# Side-chain swaps in a nanobody against a YuzB family protein

This site on a YuzB family protein from Bacillaceae mixes many acidic side chains with a few hydrophobic ones. The chemical problem is how to cover such a surface when carboxylates are costly to remove from water.

Target sequence: MGLFTKKKQTIKVEFCTNNFDRFYNDDALDELEEFIDKHSIKFREMDCLSFCDECECSPYALINHKFIDANTPEELLKKLKEQL

Starting nanobody (VHH): QVQLVESGGGLVQAGGSLRLSCAASGRSSRIRHMGWYRQAPGKQRELVAAISHRGITAYGDFVKGRFTISRGNAKNTVYLQMNSLSVEDTAVYYCAAADRMASPNERGNMGLYAYWGQGTQVTVSS

Predicted starting complex, target first:
């Protein structure tokens, strides 16, 4: 039973503080927080993820250490939900 | 930098009520969580109450329904309504704020909070 759960490999997501500051408003942050609250996700916000050039261009996250971006925070959240 | 300014502390008789207020200023637009901690002489600083940007609350076990945390409309002000006070509630009360998101299990953790007020004394007389 537990060996085949959807969260057998816990998804780790990392966000950059500067990327939040550039692309997110309160509604987008609240929606992301709600998603994190509802799921078994290892969440981390860091000052720098070493993607500074990309950080200026679009919202992004590291999902299980892989760079994923989108045109908007809402589209990025949709991509994050697809990893569940 | 975020600055926290506390008010409302003081002397109150046992069984009485007191309302603490804390206002954040400076670069406070990123404040996600706010809360109150207290420290009595000889004890470690402990969570009294915390509230998220979305309004989700958490309380220390000792509160037992006597205290209520709330957040102002601008989200940069937090209040603590303290009812049914006893001498055991005598402590310095500190306002705290976090400018990053955290998982639910981490929101009561003191390490989340980067900004602290100077503290306000609450003294409950018998």
């Amino acid at each position: 039973m537990g060996l085949f759960t959807k969260k057998k490999q816990t998804i780790k997501v990392e966000f950059c503080t500067n990327n939040f500051d550039r692309f997110y408003n309160d509604d987008a942050l609240d929606e992301l927080e709600e998603f994190i609250d509802k799921h078994s996700i290892k969440f981390r916000e860091m000052d720098c993820l070493s993607f500074c050039d990309e950080c200026e261009c679009s919202p992004y996250a590291l999902i299980n250490h892989k760079f994923i971006d989108a045109n908007t925070p809402e589209e990025l959240l949709k991509k994050l939900k697809e990893q569940l | 930098q975020v600055q926290l300014v506390e008010s409302g502390g003081g002397l109150v008789q046992a069984g009485g009520s007191l309302r603490l207020s804390c206002a954040a200023s400076g670069r406070s637009s990123r404040i996600r969580h706010m809360g109150w901690y207290r420290q009595a002489p000889g004890k470690q600083r402990e969570l009294v109450a915390a509230i998220s940007h979305r309004g989700i609350t958490a309380y220390g076990d000792f509160v037992k329904g006597r205290f209520t945390i709330s957040r102002g409309n601008a989200k940069n002000t937090v209040y603590l309504q303290m009812n049914s006070l006893s001498v055991e509630d005598t402590a310095v009360y500190y306002c705290a704020a976090a400018d990053r998101m955290a998982s639910p299990n981490e929101r009561g953790n003191m390490g989340l909070y980067a900004y602290w007020g100077q503290g306000t004394q609450v003294t409950v007389s018998s």

All structures and binding outcomes here are computed, not measured. Numbering is sequential along each chain and follows no antibody scheme. Every swap is made in the binder, on the running best, which is initially the starting design.

## Trial 1: Arg30→Tyr

According to the structural model, Arg30→Tyr decreases binding. Arg30, in CDR1, forms salt bridges with target Asp21 and Glu45, which a neutral tyrosine cannot do. Lost charge is a plausible cause, but the variant cannot be placed reliably. The starting design stays.

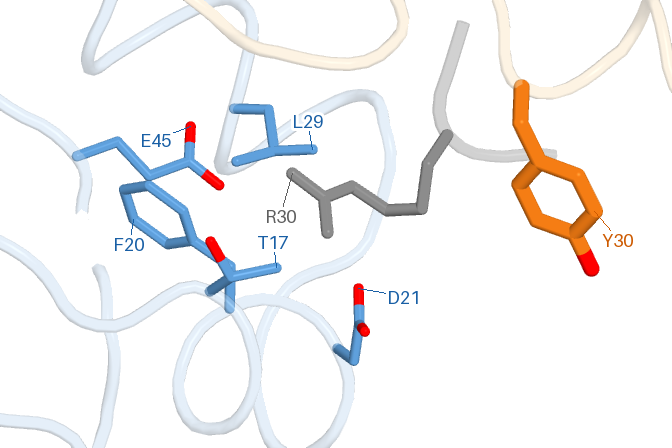
Arg30→Tyr, with the old side chain in gray, the new in orange, and target residues including Asp21 and Glu45 in blue. In every panel, a dashed line is a polar contact in that particular model; the discussion ignores those that don't recur across predictions.

## Trial 2: Arg32→Thr/Arg107→Lys

If the binder acquires Arg32→Thr/Arg107→Lys, the complex is predicted to be about as stable as before. In CDR1, Thr32 gives up salt bridges to target Asp26, Asp30 and Glu33, while Lys107 in CDR3 preserves those to target Glu33 and Asp37. A new bridge from binder Arg100 to target Asp47 may partly compensate. Neither swap is kept.

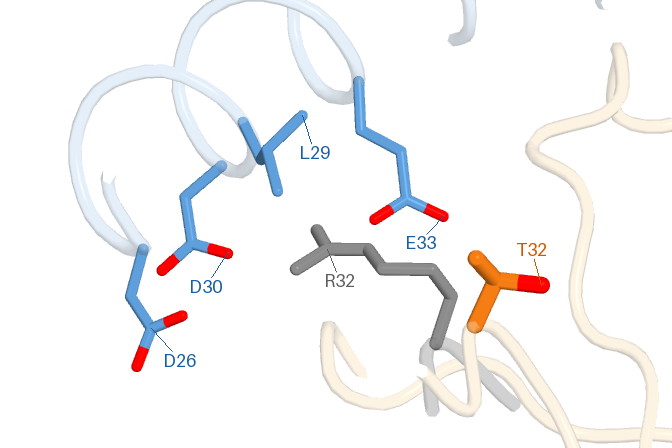
Arg32→Thr beside target Asp26, Leu29, Asp30 and Glu33.

## Trial 3: Arg32→Trp

For Arg32→Trp, the predicted outcome is a gain of affinity. Position 32 trades its salt bridges for packing against target Phe20 and Leu29, which plausibly suit the broad indole ring. Binder Ser52 also gains a hydrogen bond to target Glu33, and framework Lys75 a salt bridge to target Asp30. This becomes the running best.

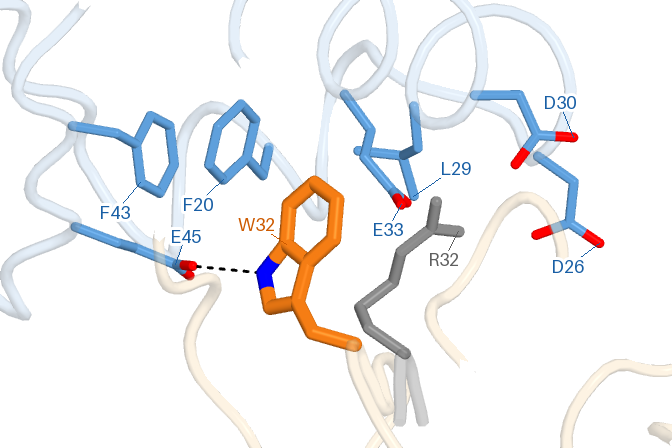
Arg32→Trp among target residues including Phe20 and Leu29.

## Trial 4: Pro104→Arg

The Pro104→Arg variant's modelled grip is far looser than before. Pro104, in CDR3, rests against target Asp37, whereas arginine makes a backbone hydrogen bond there but no salt bridge. Proline's ring may hold the loop in a useful shape, and it is retained.

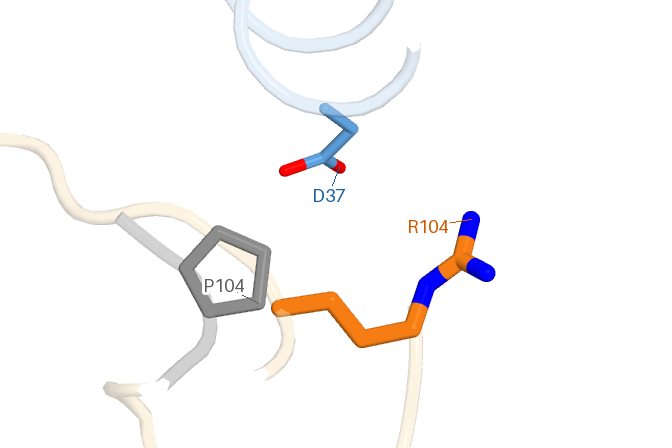
Pro104→Arg beside target Asp37.

## Trial 5: Trp32→Tyr

In the model, Trp32→Tyr leaves binding essentially unaffected. The smaller ring still meets target Leu29 but no longer Phe20, and binder Arg30 loses its bridge to target Glu45. These contacts appear dispensable here. Trp32 stays.

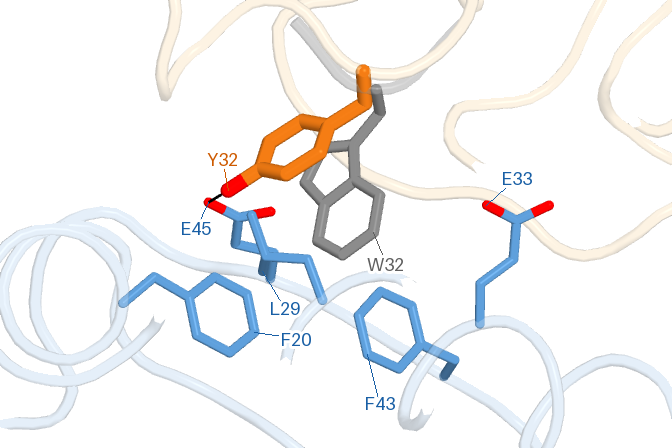
Trp32→Tyr near target Phe20, Leu29 and Glu45.

## Trial 6: Met101→Val

With Met101→Val, the complex is expected to remain about as stable. Methionine, in CDR3, lies against target Glu33, Ile36 and Phe43; the shorter valine instead makes a backbone hydrogen bond to target Glu45. The exchange may roughly balance, and Met101 stays.

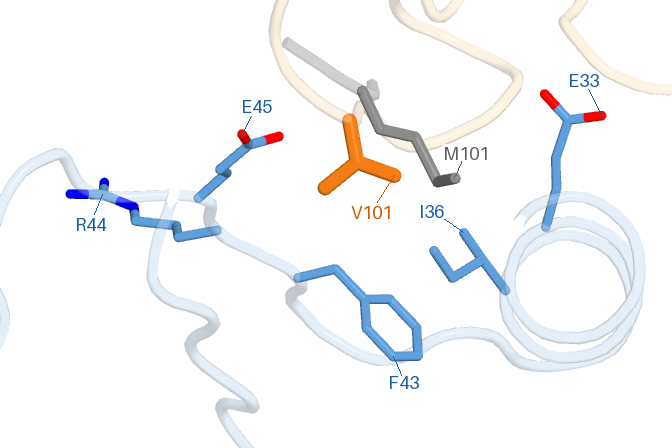
Met101→Val near target Glu33, Ile36, Phe43 and Glu45.

## Trial 7: Asp99→Gly/Arg100→Ser

The prediction for Asp99→Gly/Arg100→Ser is a loss of affinity. Both CDR3 positions only graze target Glu45, before and after, so contacts do not explain the result. A more flexible loop is one possibility. The pair is dropped.

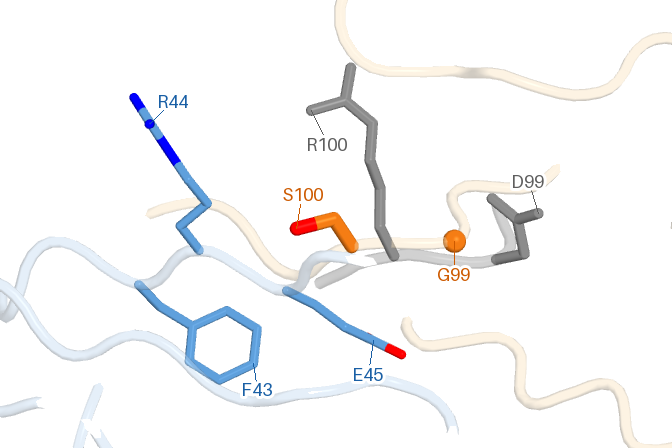
Asp99→Gly/Arg100→Ser near target Phe43, Arg44 and Glu45.

## Trial 8: Arg100→Lys/Met101→Leu

The Arg100→Lys/Met101→Leu variant is predicted to grip more tightly. Where arginine only brushes target Glu45, Lys100 lies against it and forms a salt bridge with target Asp47. Leu101 keeps contact with target Ile36 and Phe43, leaves Glu33 and adds a backbone hydrogen bond to Glu45. Charge pairing and hydrophobic fit may both contribute, and both swaps are carried forward.

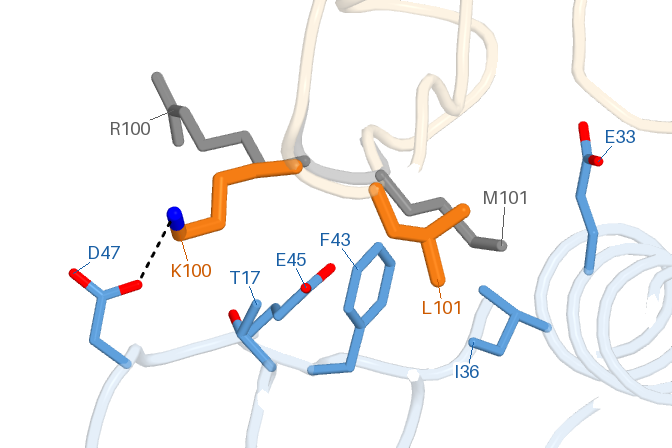
Arg100→Lys/Met101→Leu near target Ile36, Phe43, Glu45 and Asp47.

## Trial 9: Trp32→Arg/His53→Ser

According to the model, Trp32→Arg/His53→Ser decreases binding. Arg32 forms a salt bridge with target Glu45 but forfeits tryptophan's contacts with Phe20 and Leu29. In CDR2, His53 touches target Asp26 and Leu29 and hydrogen-bonds to Asp30 and Glu33; the smaller serine bonds only to Glu33. Either loss of packing could matter, and neither swap is kept.

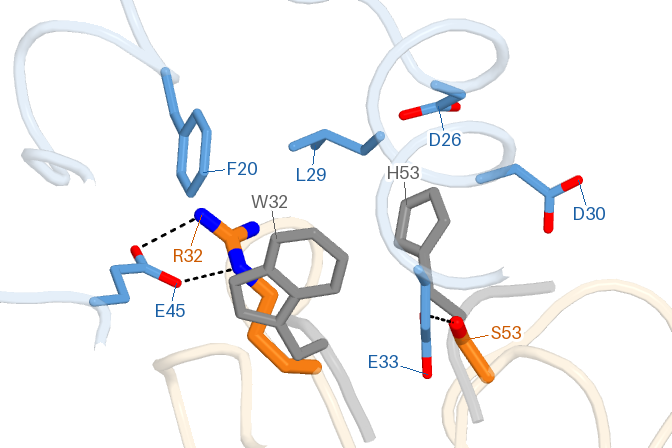
Trp32→Arg/His53→Ser near target Phe20, Leu29, Asp30, Glu33 and Glu45.

## Trial 10: Ser52→Thr

Assuming the binder acquires Ser52→Thr, the modelled complex is less stable. This CDR2 residue keeps its hydrogen bond to target Glu33 and now also presses against it, while binder Arg107 loses its own packing there. The added methyl group may crowd that spot. Ser52 stays.

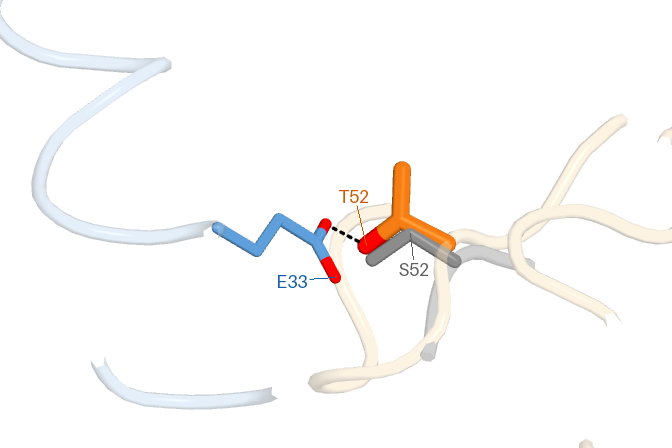
Ser52→Thr beside target Glu33.

## Trial 11: His53→Tyr/Ser103→Glu

For His53→Tyr/Ser103→Glu, the computed outcome is a loss of affinity. Tyrosine moves the side-chain hydrogen bond from target Asp30 to Asp26. In CDR3, Glu103 bonds to the backbone of target Phe43, and positions 101 and 103 both stop packing against that residue. This loss, or added negative charge near an acidic surface, may be responsible. The pair is dropped.

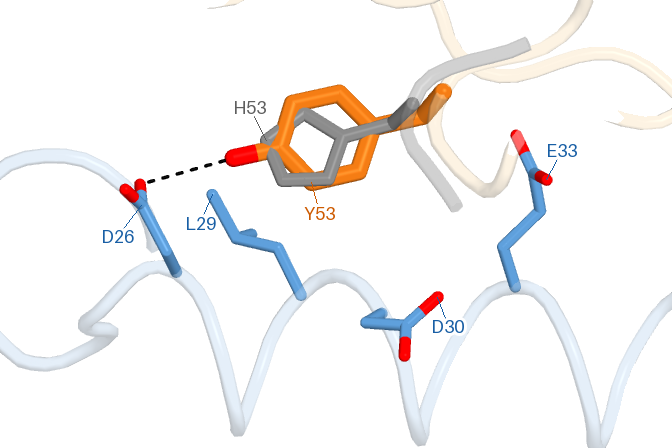
His53→Tyr beside target Asp26, Leu29, Asp30 and Glu33.

## Trial 12: Leu101→Thr/Ser103→Trp

The Leu101→Thr/Ser103→Trp variant's predicted grip is much looser. Both original residues sit against target Phe43, and the variant has no dependable placement. Threonine offers less hydrophobic surface and tryptophan may be too bulky, but their effects cannot be separated. The running best stands.

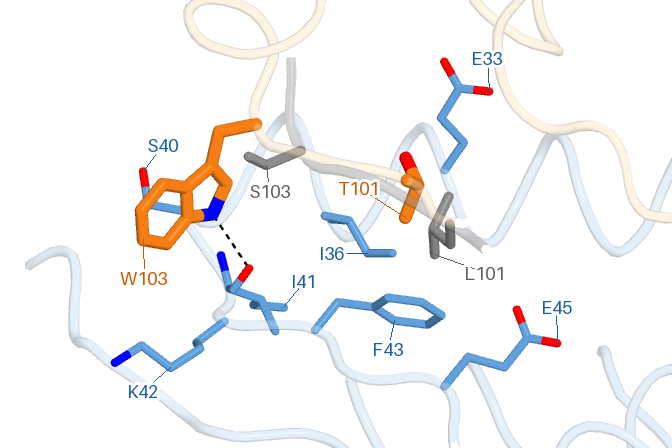
Leu101→Thr/Ser103→Trp near target Ile36, Phe43 and Glu45.

## Trial 13: Trp32→Arg/Ser103→Pro

In the structural model, Trp32→Arg/Ser103→Pro increases binding. Arg32 again bridges to target Glu45 and leaves Phe20, which binder Leu101 now contacts. Pro103 loses serine's contact with target Phe43 and just skims Ile36. Since Trp32→Arg also occurs in the unfavorable trial 9, its partner seems to matter, perhaps here because proline stiffens CDR3. Neither swap is tested alone in this background, and both join the running best.

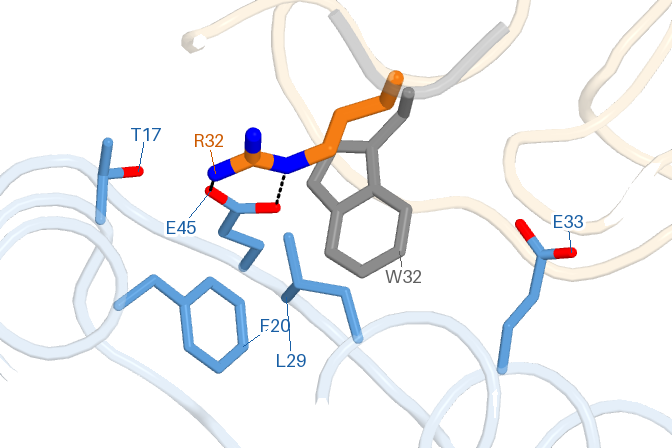
Trp32→Arg near target Phe20, Leu29 and Glu45.

## Trial 14: Arg30→Gln

With Arg30→Gln, the complex is predicted to be about as stable as before. Arg30 touches target Thr17, hydrogen-bonds to Asn18 and pairs with Asp21, whereas glutamine makes no lasting contact. These interactions apparently add little in this background. Arg30 stays.

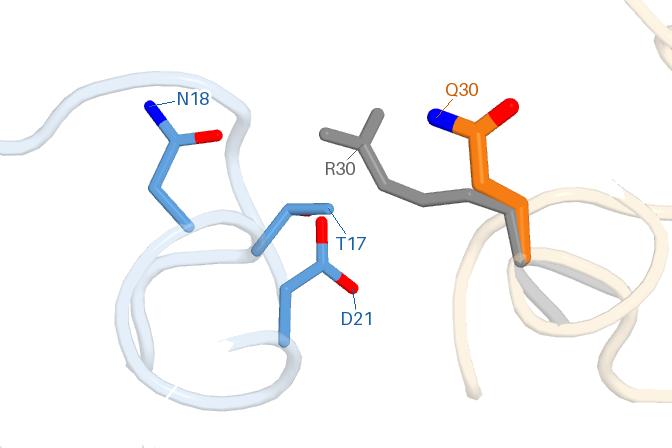
Arg30→Gln near target Thr17, Asn18 and Asp21.

## Trial 15: Arg30→Ser/Arg54→Gln

The prediction for Arg30→Ser/Arg54→Gln is a large loss of affinity. Ser30 makes no persistent contact. In CDR2, Gln54 still touches target Asp30 and Glu33 but lacks arginine's salt bridges to Glu33 and Asp37. The tolerance seen in trial 14 makes position 54 the likelier cause, without proving it. Both swaps are dropped.

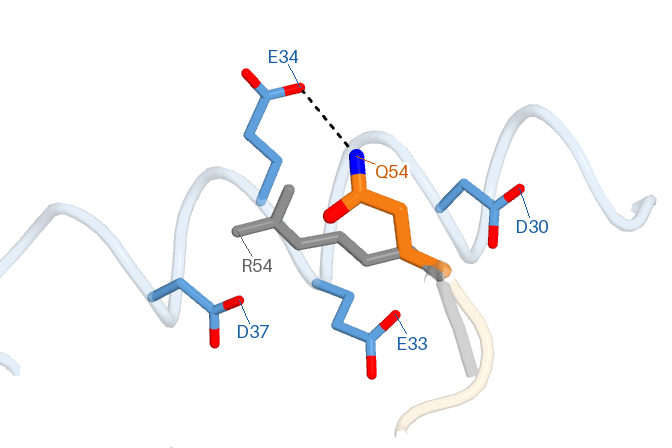
Arg54→Gln beside target Asp30, Glu33, Glu34 and Asp37.

## Trial 16: Arg54→Gln/Arg107→Thr

The Arg54→Gln/Arg107→Thr variant's computed grip is far looser. Both arginines pair with target Glu33 and Asp37; Gln54 offers only hydrogen bonds and packing, and Thr107 disengages. The binder shifts, with Arg32 moving from target Glu45 to Asp26 and Asp30. The positive charges probably anchor the original orientation, and both are retained.

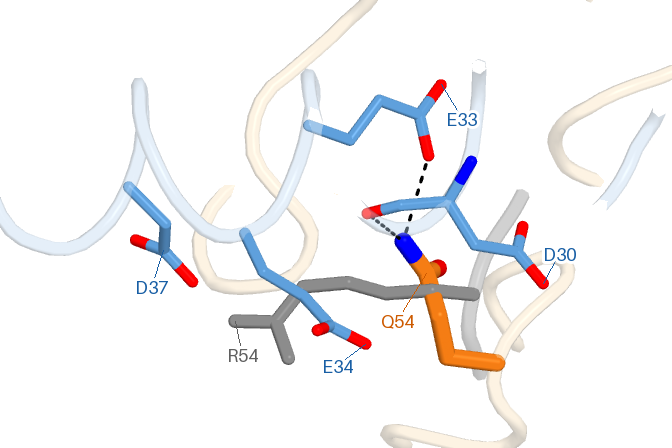
Arg54→Gln with target Asp30, Glu33, Glu34 and Asp37.

## Trial 17: Leu101→Asn/Pro104→Tyr

According to the model, Leu101→Asn/Pro104→Tyr sharply decreases binding. Leu101 nestles against target Phe20, Leu32, Glu33 and Phe43, and Pro104 against target Asp37. The variant's contacts are uncertain, but a polar amide probably suits that largely hydrophobic patch poorly, and losing proline may loosen the loop. The running best is unchanged.

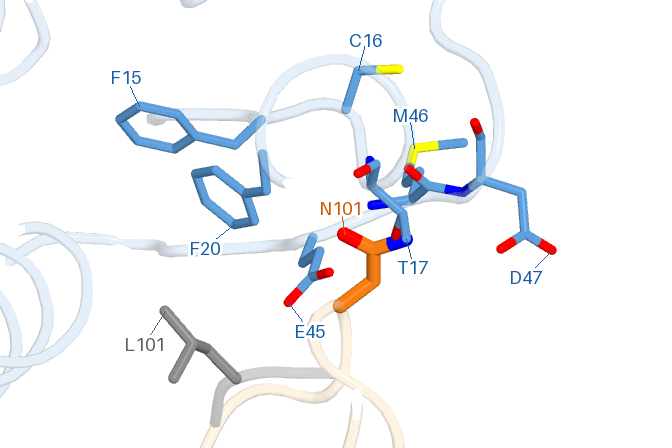
Leu101→Asn, overlaid on the earlier design's pose, near target Phe20, Glu45 and Met46.

## The overall best design

The best design comes from trial 13 and is predicted to bind far better than the start. With position 32 back to arginine, its net changes are Arg100→Lys/Met101→Leu/Ser103→Pro.

Final sequence: QVQLVESGGGLVQAGGSLRLSCAASGRSSRIRHMGWYRQAPGKQRELVAAISHRGITAYGDFVKGRFTISRGNAKNTVYLQMNSLSVEDTAVYYCAAADKLAPPNERGNMGLYAYWGQGTQVTVSS

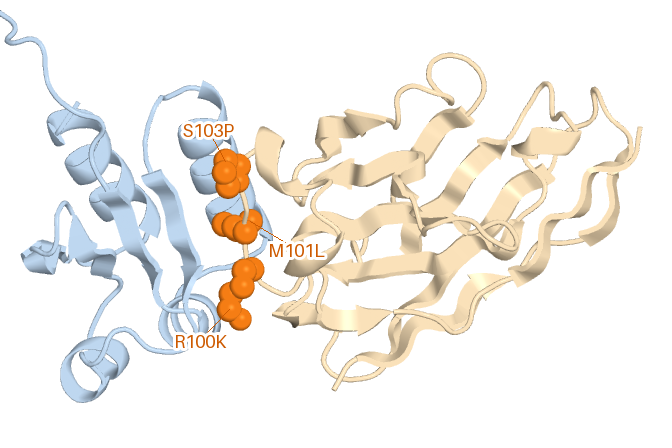
The final complex, with the target pale blue, the binder pale orange and side chains that differ from the start as orange spheres.

## What this target wants from a binder

The predictions favor positive charge at binder positions 54 and 107, facing Glu33 and Asp37 on the target's helix; lysine appears acceptable at 107. They favor a hydrophobic residue at 101, with leucine meeting target Phe20, Leu32 and Phe43, alongside Lys100 paired with target Asp47. Small Ser52, hydrogen-bonding His53 and prolines at 103 and 104 complete the preferred binder surface. Position 32 accepts an aromatic ring or arginine depending on context, and position 30 tolerates glutamine in the final background.

The predictions argue against neutralizing positions 54 and 107, replacing Pro104, or introducing Thr52 or Tyr30. Polar residues at 101 and acidic or bulky ones at 103 also look unfavorable, although that evidence comes only from paired swaps.